Engineer: The target is a thioesterase superfamily protein from Hirschia, with this sequence: MDNRHSIPNGFVPIVDRGPLVDLLGPFYRYQSKDNTSPKTFGFMPENRHTNNLGFMHGGMISTLLDVFMAQALSEIYDQKLVTLTLKIEFHHVIMIGKWVEAEVTLNKVSDNLTTISATLNSRNRVCASAIGSFKLFKR

The starting nanobody is: QVQLQESGGGLVQAGGSLRLSCAASGSSISGLAVGWYRQAPGKQREFVAISYKGKIYYAGSVKGRFTISRDNAKNTVYLQMNSLEPEDTAVYYCNVERRRRQYWGQGTQVTVSA

Predicted structure:
Amino acid sequence: MDNRHSIPNGFVPIVDRGPLVDLLGPFYRYQSKDNTSPKTFGFMPENRHTNNLGFMHGGMISTLLDVFMAQALSEIYDQKLVTLTLKIEFHHVIMIGKWVEAEVTLNKVSDNLTTISATLNSRNRVCASAIGSFKLFKR
Amino acid sequence: QVQLQESGGGLVQAGGSLRLSCAASGSSISGLAVGWYRQAPGKQREFVAISYKGKIYYAGSVKGRFTISRDNAKNTVYLQMNSLEPEDTAVYYCNVERRRRQYWGQGTQVTVSA
């Protein structure tokens, strides 16, 4: 089934973020007029993102969180960035065909280090949460 | 700076077709994310189609009816709109993303009458 019909209004595909995003996407960002926190992102799980039991792989959940945290930074800062740490807690399974929204908050930002928190939400519950840190490189 | 100019809008009967064009200047669009968005009166601007590195994305409401394409040699982006419905009435905007900046045209009006 084509899941584009269930994508909520205001979400736009994320492009130009490298071959992993191209392969595993579409990943969505919420179109916002400002850079306020938290930033909202979205994803619709398909069979290719899940194991044989219909649950999203933990590695795919980790990829979503990393991609969305990096995207949130990239929407604000023009610097190259890399992930330094990513700590994830898995609370509930995520099912194919059930819309996933991420809320991403930039907690501490300095010239060369940023700390970020995020949640993944599906079916009216927090399914995963994470804290990450990223290094920002000089231009 | 990328400058964008849309053309090809107009009035068309339901079931008809239009082809929108977007001429880009100031920079080549080769390798860039290009797309079309639309805004109907009283609604938020919504994405219609995006083309990037051989991947094409469509909003669910237009999939199968609209086709985005580009001609990098002419530095131009197109939107072929077939089987138009009154709900497609909107101002259509061309969009290019370059170095994490979004560039927008001024828009072209498409009106679909019953």

Analyst: All structures and binding effects here are computed predictions, not measurements.

Engineer: With each chain numbered sequentially, the first trial gives the binder leucine in place of Ile56 and arginine in place of Tyr58. What happens?

Analyst: Predicted binding is unchanged. Neither CDR2 position keeps steady contact with the target before or after, which may be why even a new charge makes little difference. The starting design remains the reference, the best so far.

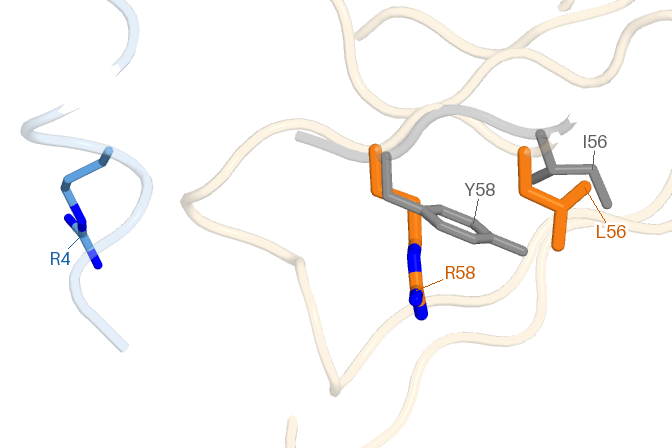
Leucine in place of Ile56 and arginine in place of Tyr58 are shown with target Arg4, with old side chains gray, new ones orange and target residues blue. The close-ups each come from a single predicted structure, whose polar contacts are dashed; only those that persist from model to model count as bonds in the text.

Engineer: What about phenylalanine in place of Tyr57 in CDR2, with valine in place of Arg100 in CDR3?

Analyst: The pair is predicted to boost binding and becomes the reference. Binder Arg100 lies against target Ser74 but brings its positive charge close to target Arg17. Valine nestles against both, plausibly relieving repulsion, although binder Arg99 now approaches target Arg139. Phe57 keeps the tyrosine's contacts with target Pro13 and Val15 but loses Pro26. This trial alone cannot divide the credit.

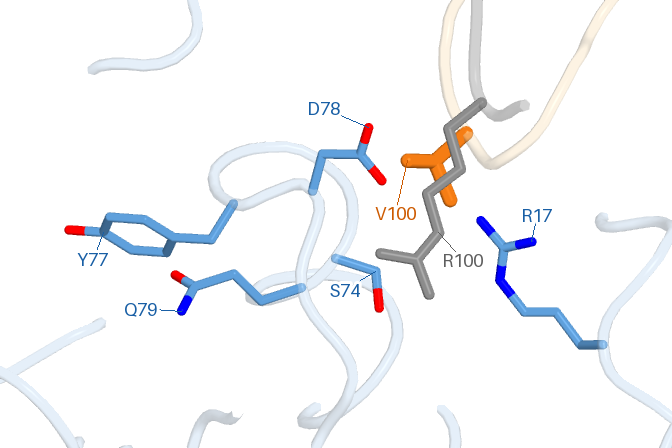
Valine in place of Arg100 is shown with target Arg17, Ser74, Tyr77, Asp78 and Gln79.

Engineer: And alanine in place of Val34, in CDR1?

Analyst: That replacement is predicted to be tolerated, without a gain. Neither side chain engages the target consistently, and the reference keeps valine.

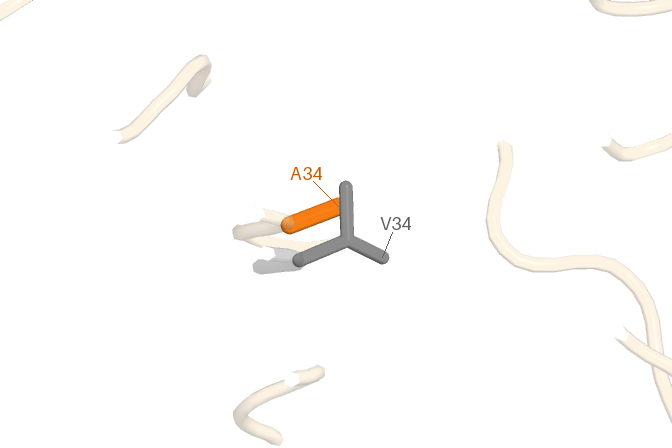
Alanine in place of Val34 is shown with no target residue close enough to draw.

Engineer: How does glutamine in place of Tyr52, in CDR2, fare?

Analyst: Predicted affinity is about the same, so tyrosine stays. It rests on target Val15 and Asp16 and hydrogen-bonds to Asp16. Glutamine gives up Val15 but bonds to both the side chain and backbone of Asp16, while binder Lys55 and Val100 add contacts with target Asp22 and Glu75, respectively. These gains may offset the missing ring.

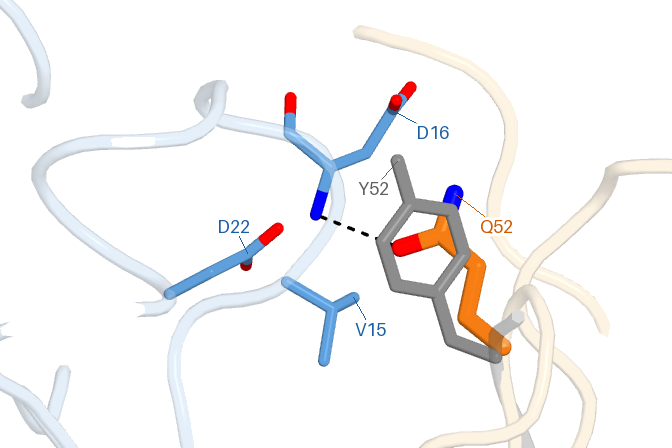
Glutamine in place of Tyr52 appears beside target Val15, Asp16 and Asp22.

Engineer: Suppose CDR2 takes tyrosine in place of Lys55 and serine in place of Phe57.

Analyst: That is predicted to be severely damaging, and neither is kept. In the reference, Lys55 hydrogen-bonds to the backbone of target Asp22, and Phe57 covers target Pro13 and Val15. The variant cannot be placed reliably, so its contacts are unknown. Small, polar serine seems a poor match for that nonpolar patch, but either replacement could be responsible.

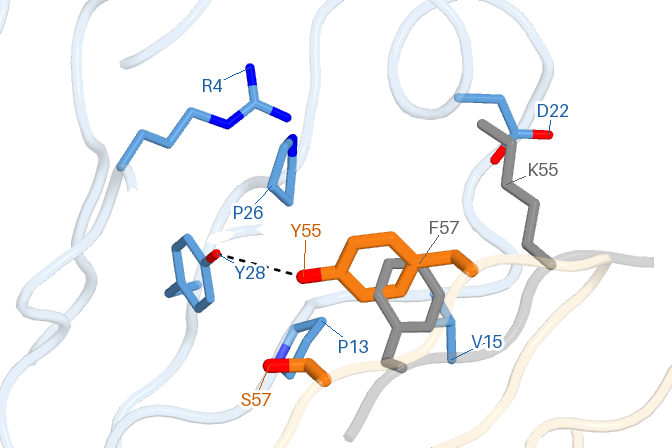
Tyrosine in place of Lys55 and serine in place of Phe57 are shown with target Pro13, Val15, Asp22 and Pro26.

Engineer: What does tyrosine in place of Phe57 do alone?

Analyst: Predicted binding is essentially unchanged, and the reference stands. Both rings lie on target Pro13 and Val15, with tyrosine also reaching Pro26. This variant differs from the start only by Val100, which suggests that the valine supplies the earlier gain.

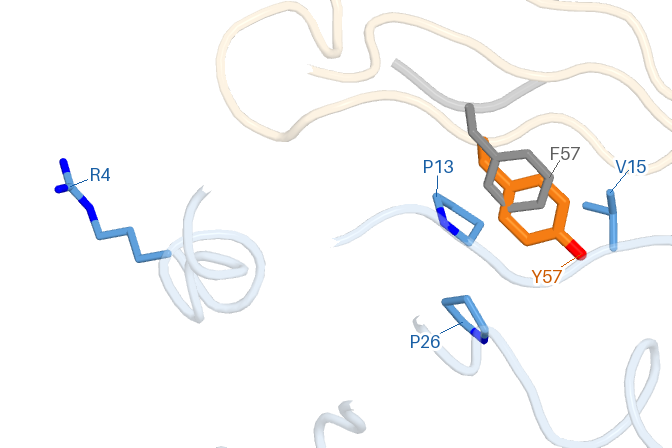
Tyrosine in place of Phe57 appears with target Arg4, Pro13, Val15 and Pro26.

Engineer: The next trial combines glutamine in place of Tyr52 with two CDR3 replacements, glutamine in place of Arg99 and histidine in place of Arg101.

Analyst: Together they are predicted to impair binding and are dropped. Binder Arg101 forms a salt bridge with target Asp78, whereas histidine, usually uncharged, finds no lasting partner. Gln99 removes the like-charge pairing with target Arg139 but only grazes Asp78, and Gln52 keeps the tyrosine's contacts. Elsewhere, target Arg29 trades a hydrogen bond with binder Tyr37 for a salt bridge with binder Glu97, and Val100 leaves target Ser74. Losing the Asp78 bridge is a plausible cause, though it is not isolated.

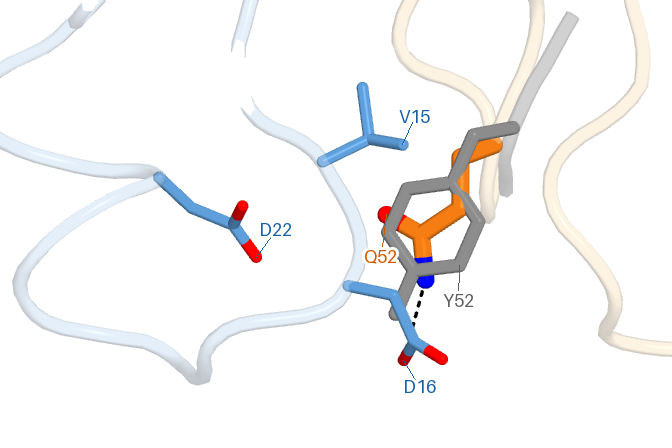
Glutamine in place of Tyr52 is drawn with target Val15, Asp16 and Asp22.

Engineer: What about asparagine in place of Tyr52 and leucine in place of Phe57?

Analyst: Predicted affinity is far lower, so the reference holds. The two rings span target Pro13, Val15 and Asp16, and without them no dependable binding arrangement emerges. Shrinking both may remove too much contact surface, but there are no new contacts to check that against.

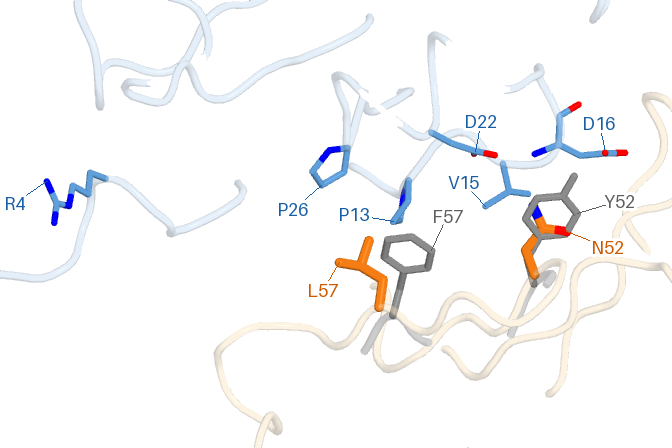
Asparagine in place of Tyr52 and leucine in place of Phe57 are shown with target Pro13, Val15, Asp16 and Pro26.

Engineer: And just leucine in place of Tyr52?

Analyst: It is predicted to be tolerated, but brings no advantage and is not adopted. Leucine still sits against target Val15 and Asp16 without the hydrogen bond, so that bond seems dispensable. The bridge from binder Arg101 to target Asp78 also disappears, so losing it is not always costly.

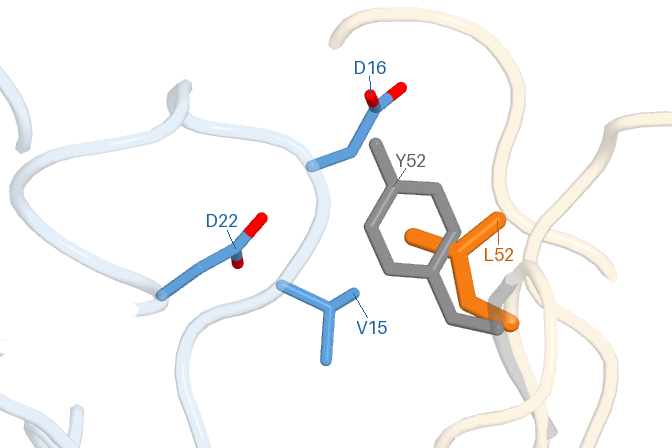
Leucine in place of Tyr52 appears beside target Val15, Asp16 and Asp22.

Engineer: How about leucine in place of Phe57 by itself?

Analyst: Predicted binding is reduced, and phenylalanine stays. Leucine touches target Pro13 and Pro26 but loses Val15. Binder Ile50 gains contact with target Pro13, binder Gln102 takes over from Tyr37 in bonding to target Arg29, and the Arg101 salt bridge goes. A flat aromatic face often fits well against proline, which may explain why phenylalanine and tyrosine both outperform branched leucine here.

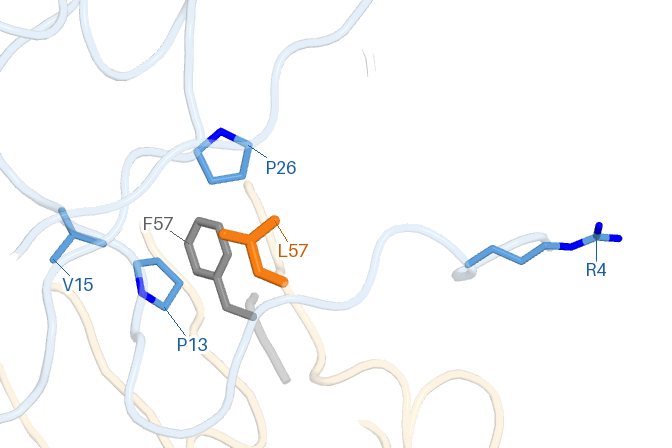
Leucine in place of Phe57 is drawn with target Arg4, Pro13, Val15 and Pro26.

Engineer: Take leucine in place of Ile56, tyrosine in place of Phe57 and leucine in place of Val100.

Analyst: This combination is predicted to diminish binding and is set aside. Leu100 retains target Arg17 but loses Ser74, Tyr57 shifts from target Val15 to Pro26 while holding Pro13, and position 56 stays out of contact. Binder Tyr37 and Arg101 lose their bonds to target Arg29 and Asp78. Since Leu56 and Tyr57 appear harmless in earlier trials, the larger side chain at 100 is the likeliest cause, though a combined effect is possible.

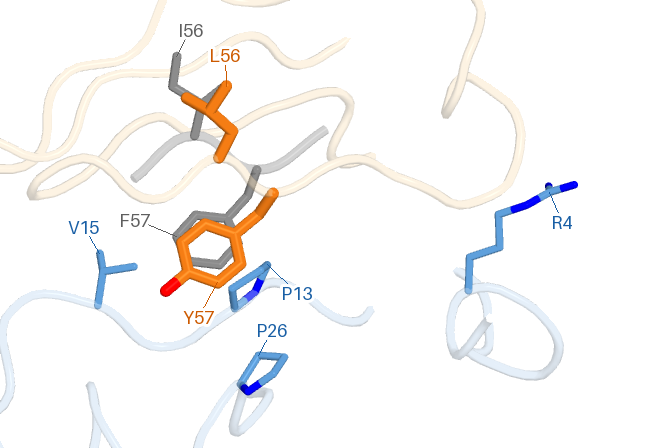
Tyrosine in place of Phe57 and leucine in place of Ile56 are shown with target Arg4, Pro13, Val15 and Pro26.

Engineer: What follows from glutamate in place of Ser30 and glycine in place of Ala33, both in CDR1, plus leucine in place of Ile56?

Analyst: The set is predicted to be advantageous and becomes the reference. The replaced residues' own contacts do not explain it: positions 30 and 56 have no steady partner, and glycine only brushes target Val15, where alanine rests against it. Elsewhere, binder Gln44 and Ile50 gain contact with target Lys33 and Pro13, and Tyr52 moves its hydrogen bond to the backbone of target Asp16. Binder Lys55 loses its bond to target Asp22, and Arg99 is no longer near target Arg139. Removing a methyl group might let the binder settle differently, but no single replacement can be credited.

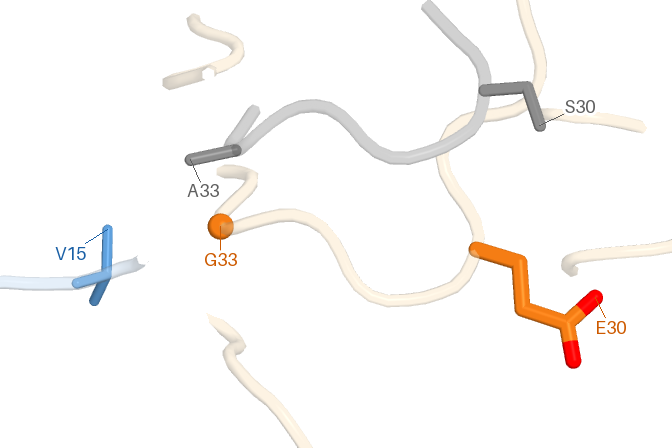
Glycine in place of Ala33 and glutamate in place of Ser30 appear with target Val15.

Engineer: In CDR3, what about glutamine in place of Glu97 and glycine in place of Arg99?

Analyst: Predicted binding is unchanged, as is the reference. Glutamine meets target Val15 as glutamate does. Binder position 99 hydrogen-bonds to target Asp16 through its own backbone, which glycine can do too.

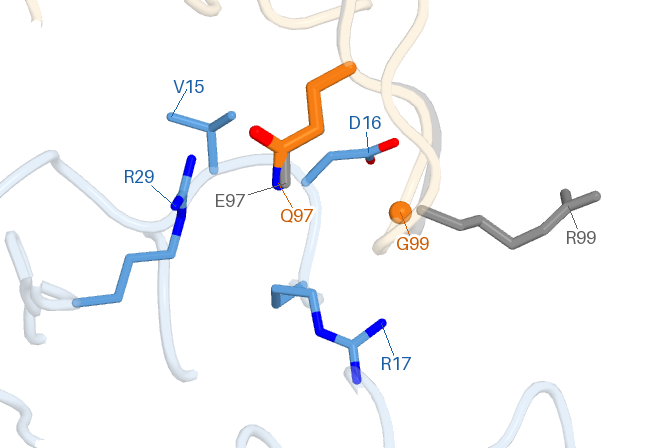
Glutamine in place of Glu97 and glycine in place of Arg99 are shown with target Val15, Asp16, Arg17 and Arg29.

Engineer: And serine in place of Glu30, tyrosine in place of Phe57 and arginine in place of Val100?

Analyst: With these reversions predicted affinity is lower, so none is kept. Position 30 remains out of contact, and either ring at 57 lies on target Pro13 and Pro26. Arg100, however, loses valine's contact with target Ser74 and again puts positive charge near target Arg17. Repulsion there fits the earlier trials, although a contribution from position 30 cannot be excluded.

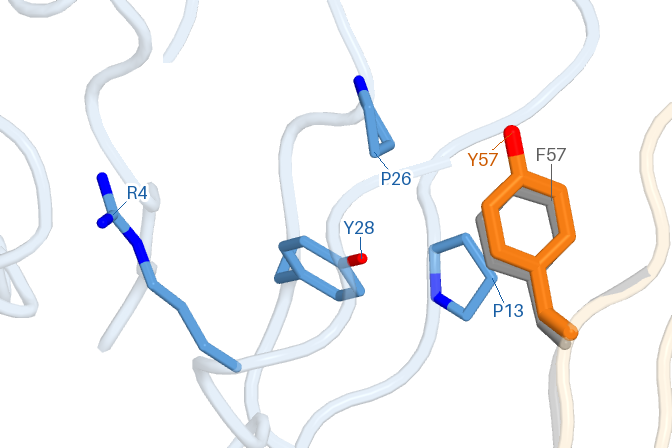
Tyrosine in place of Phe57 is drawn with target Arg4, Pro13, Pro26 and Tyr28.

Engineer: How does the binder fare with arginine in place of Ile50 in CDR2, phenylalanine in place of Tyr52 and phenylalanine in place of Arg99?

Analyst: Predicted binding is greatly reduced, and the reference is retained. There, Ile50 touches target Pro13, Tyr52 hydrogen-bonds to target Asp16 and Asp22, and the Arg99 backbone also bonds to Asp16. The variant's placement is too uncertain to assign contacts. A long, charged residue beside the proline could be disruptive, as could losing the tyrosine hydroxyl, but the three effects cannot be separated.

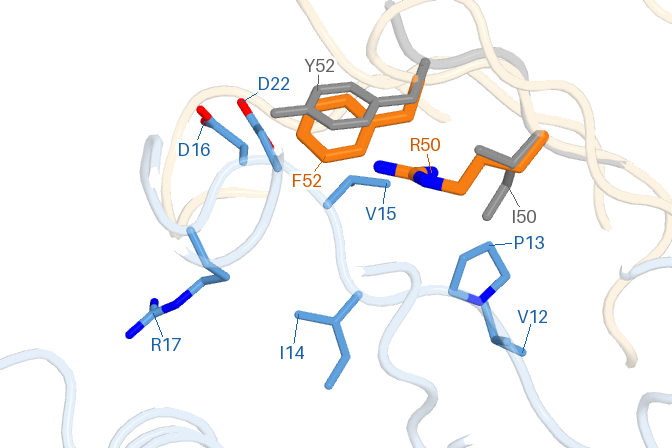
Arginine in place of Ile50 and phenylalanine in place of Tyr52 are overlaid on the reference pose, with target Pro13, Val15, Asp16 and Asp22.

Engineer: What does alanine in place of Val34 do in the current reference?

Analyst: Here it is predicted to improve binding, and it is carried forward. Position 34 still makes no steady target contact, but binder Ile50 now reaches target Val15. The effect is presumably indirect. Because the same replacement is neutral earlier, it seems to depend on the intervening changes, perhaps the neighbouring Gly33.

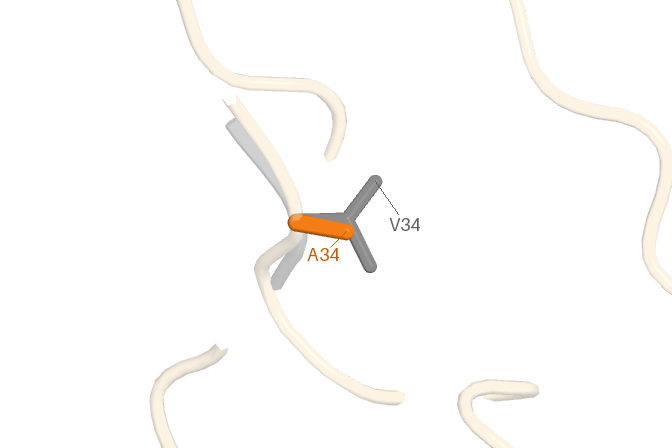
Alanine in place of Val34 appears with no target residue near enough to include.

Engineer: Which design is best overall?

Analyst: That one, with far higher predicted affinity than the start, although confidence in its modelled interface is moderate. It carries Glu30, Gly33, Ala34, Leu56, Phe57 and Val100, and its sequence is: QVQLQESGGGLVQAGGSLRLSCAASGSSIEGLGAGWYRQAPGKQREFVAISYKGKLFYAGSVKGRFTISRDNAKNTVYLQMNSLEPEDTAVYYCNVERRVRQYWGQGTQVTVSA

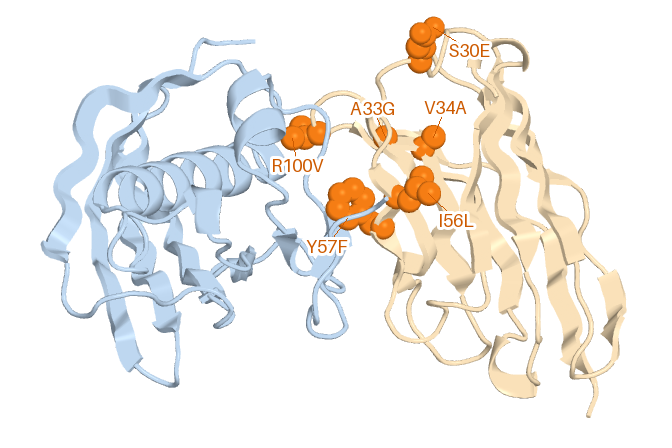
The whole final complex is shown with the target pale blue, the binder pale orange and side chains that differ from the start as orange spheres.

Engineer: What does this target want from a binder?

Analyst: The predictions favor nonpolar cover for target Val12, Pro13, Val15 and Pro26, supplied by binder Phe47, Ile50 and an aromatic ring at 57. Binder position 52 faces target Val15, Asp16 and Asp22. Tyrosine offers both surface and hydrogen bonds there, though glutamine and leucine are each tolerated in an earlier reference. At 100, compact, uncharged valine suits target Arg17 and Ser74.

Polar contacts surround this core. Binder Lys53, Glu97 and Arg101 form salt bridges with target Asp22, Arg29 and Asp78, though the last two appear dispensable in some variants, and the framework hydrogen-bonds to target Arg29 and Gln31. Small residues at binder 33 and 34 feature in the best design, with a benefit that seems to depend on context.

The predictions argue against a nonaromatic residue at 57, positive charge at 100 and, less certainly, leucine at 100 or arginine at 50. They also disfavor removing the rings at 52 and 57 together.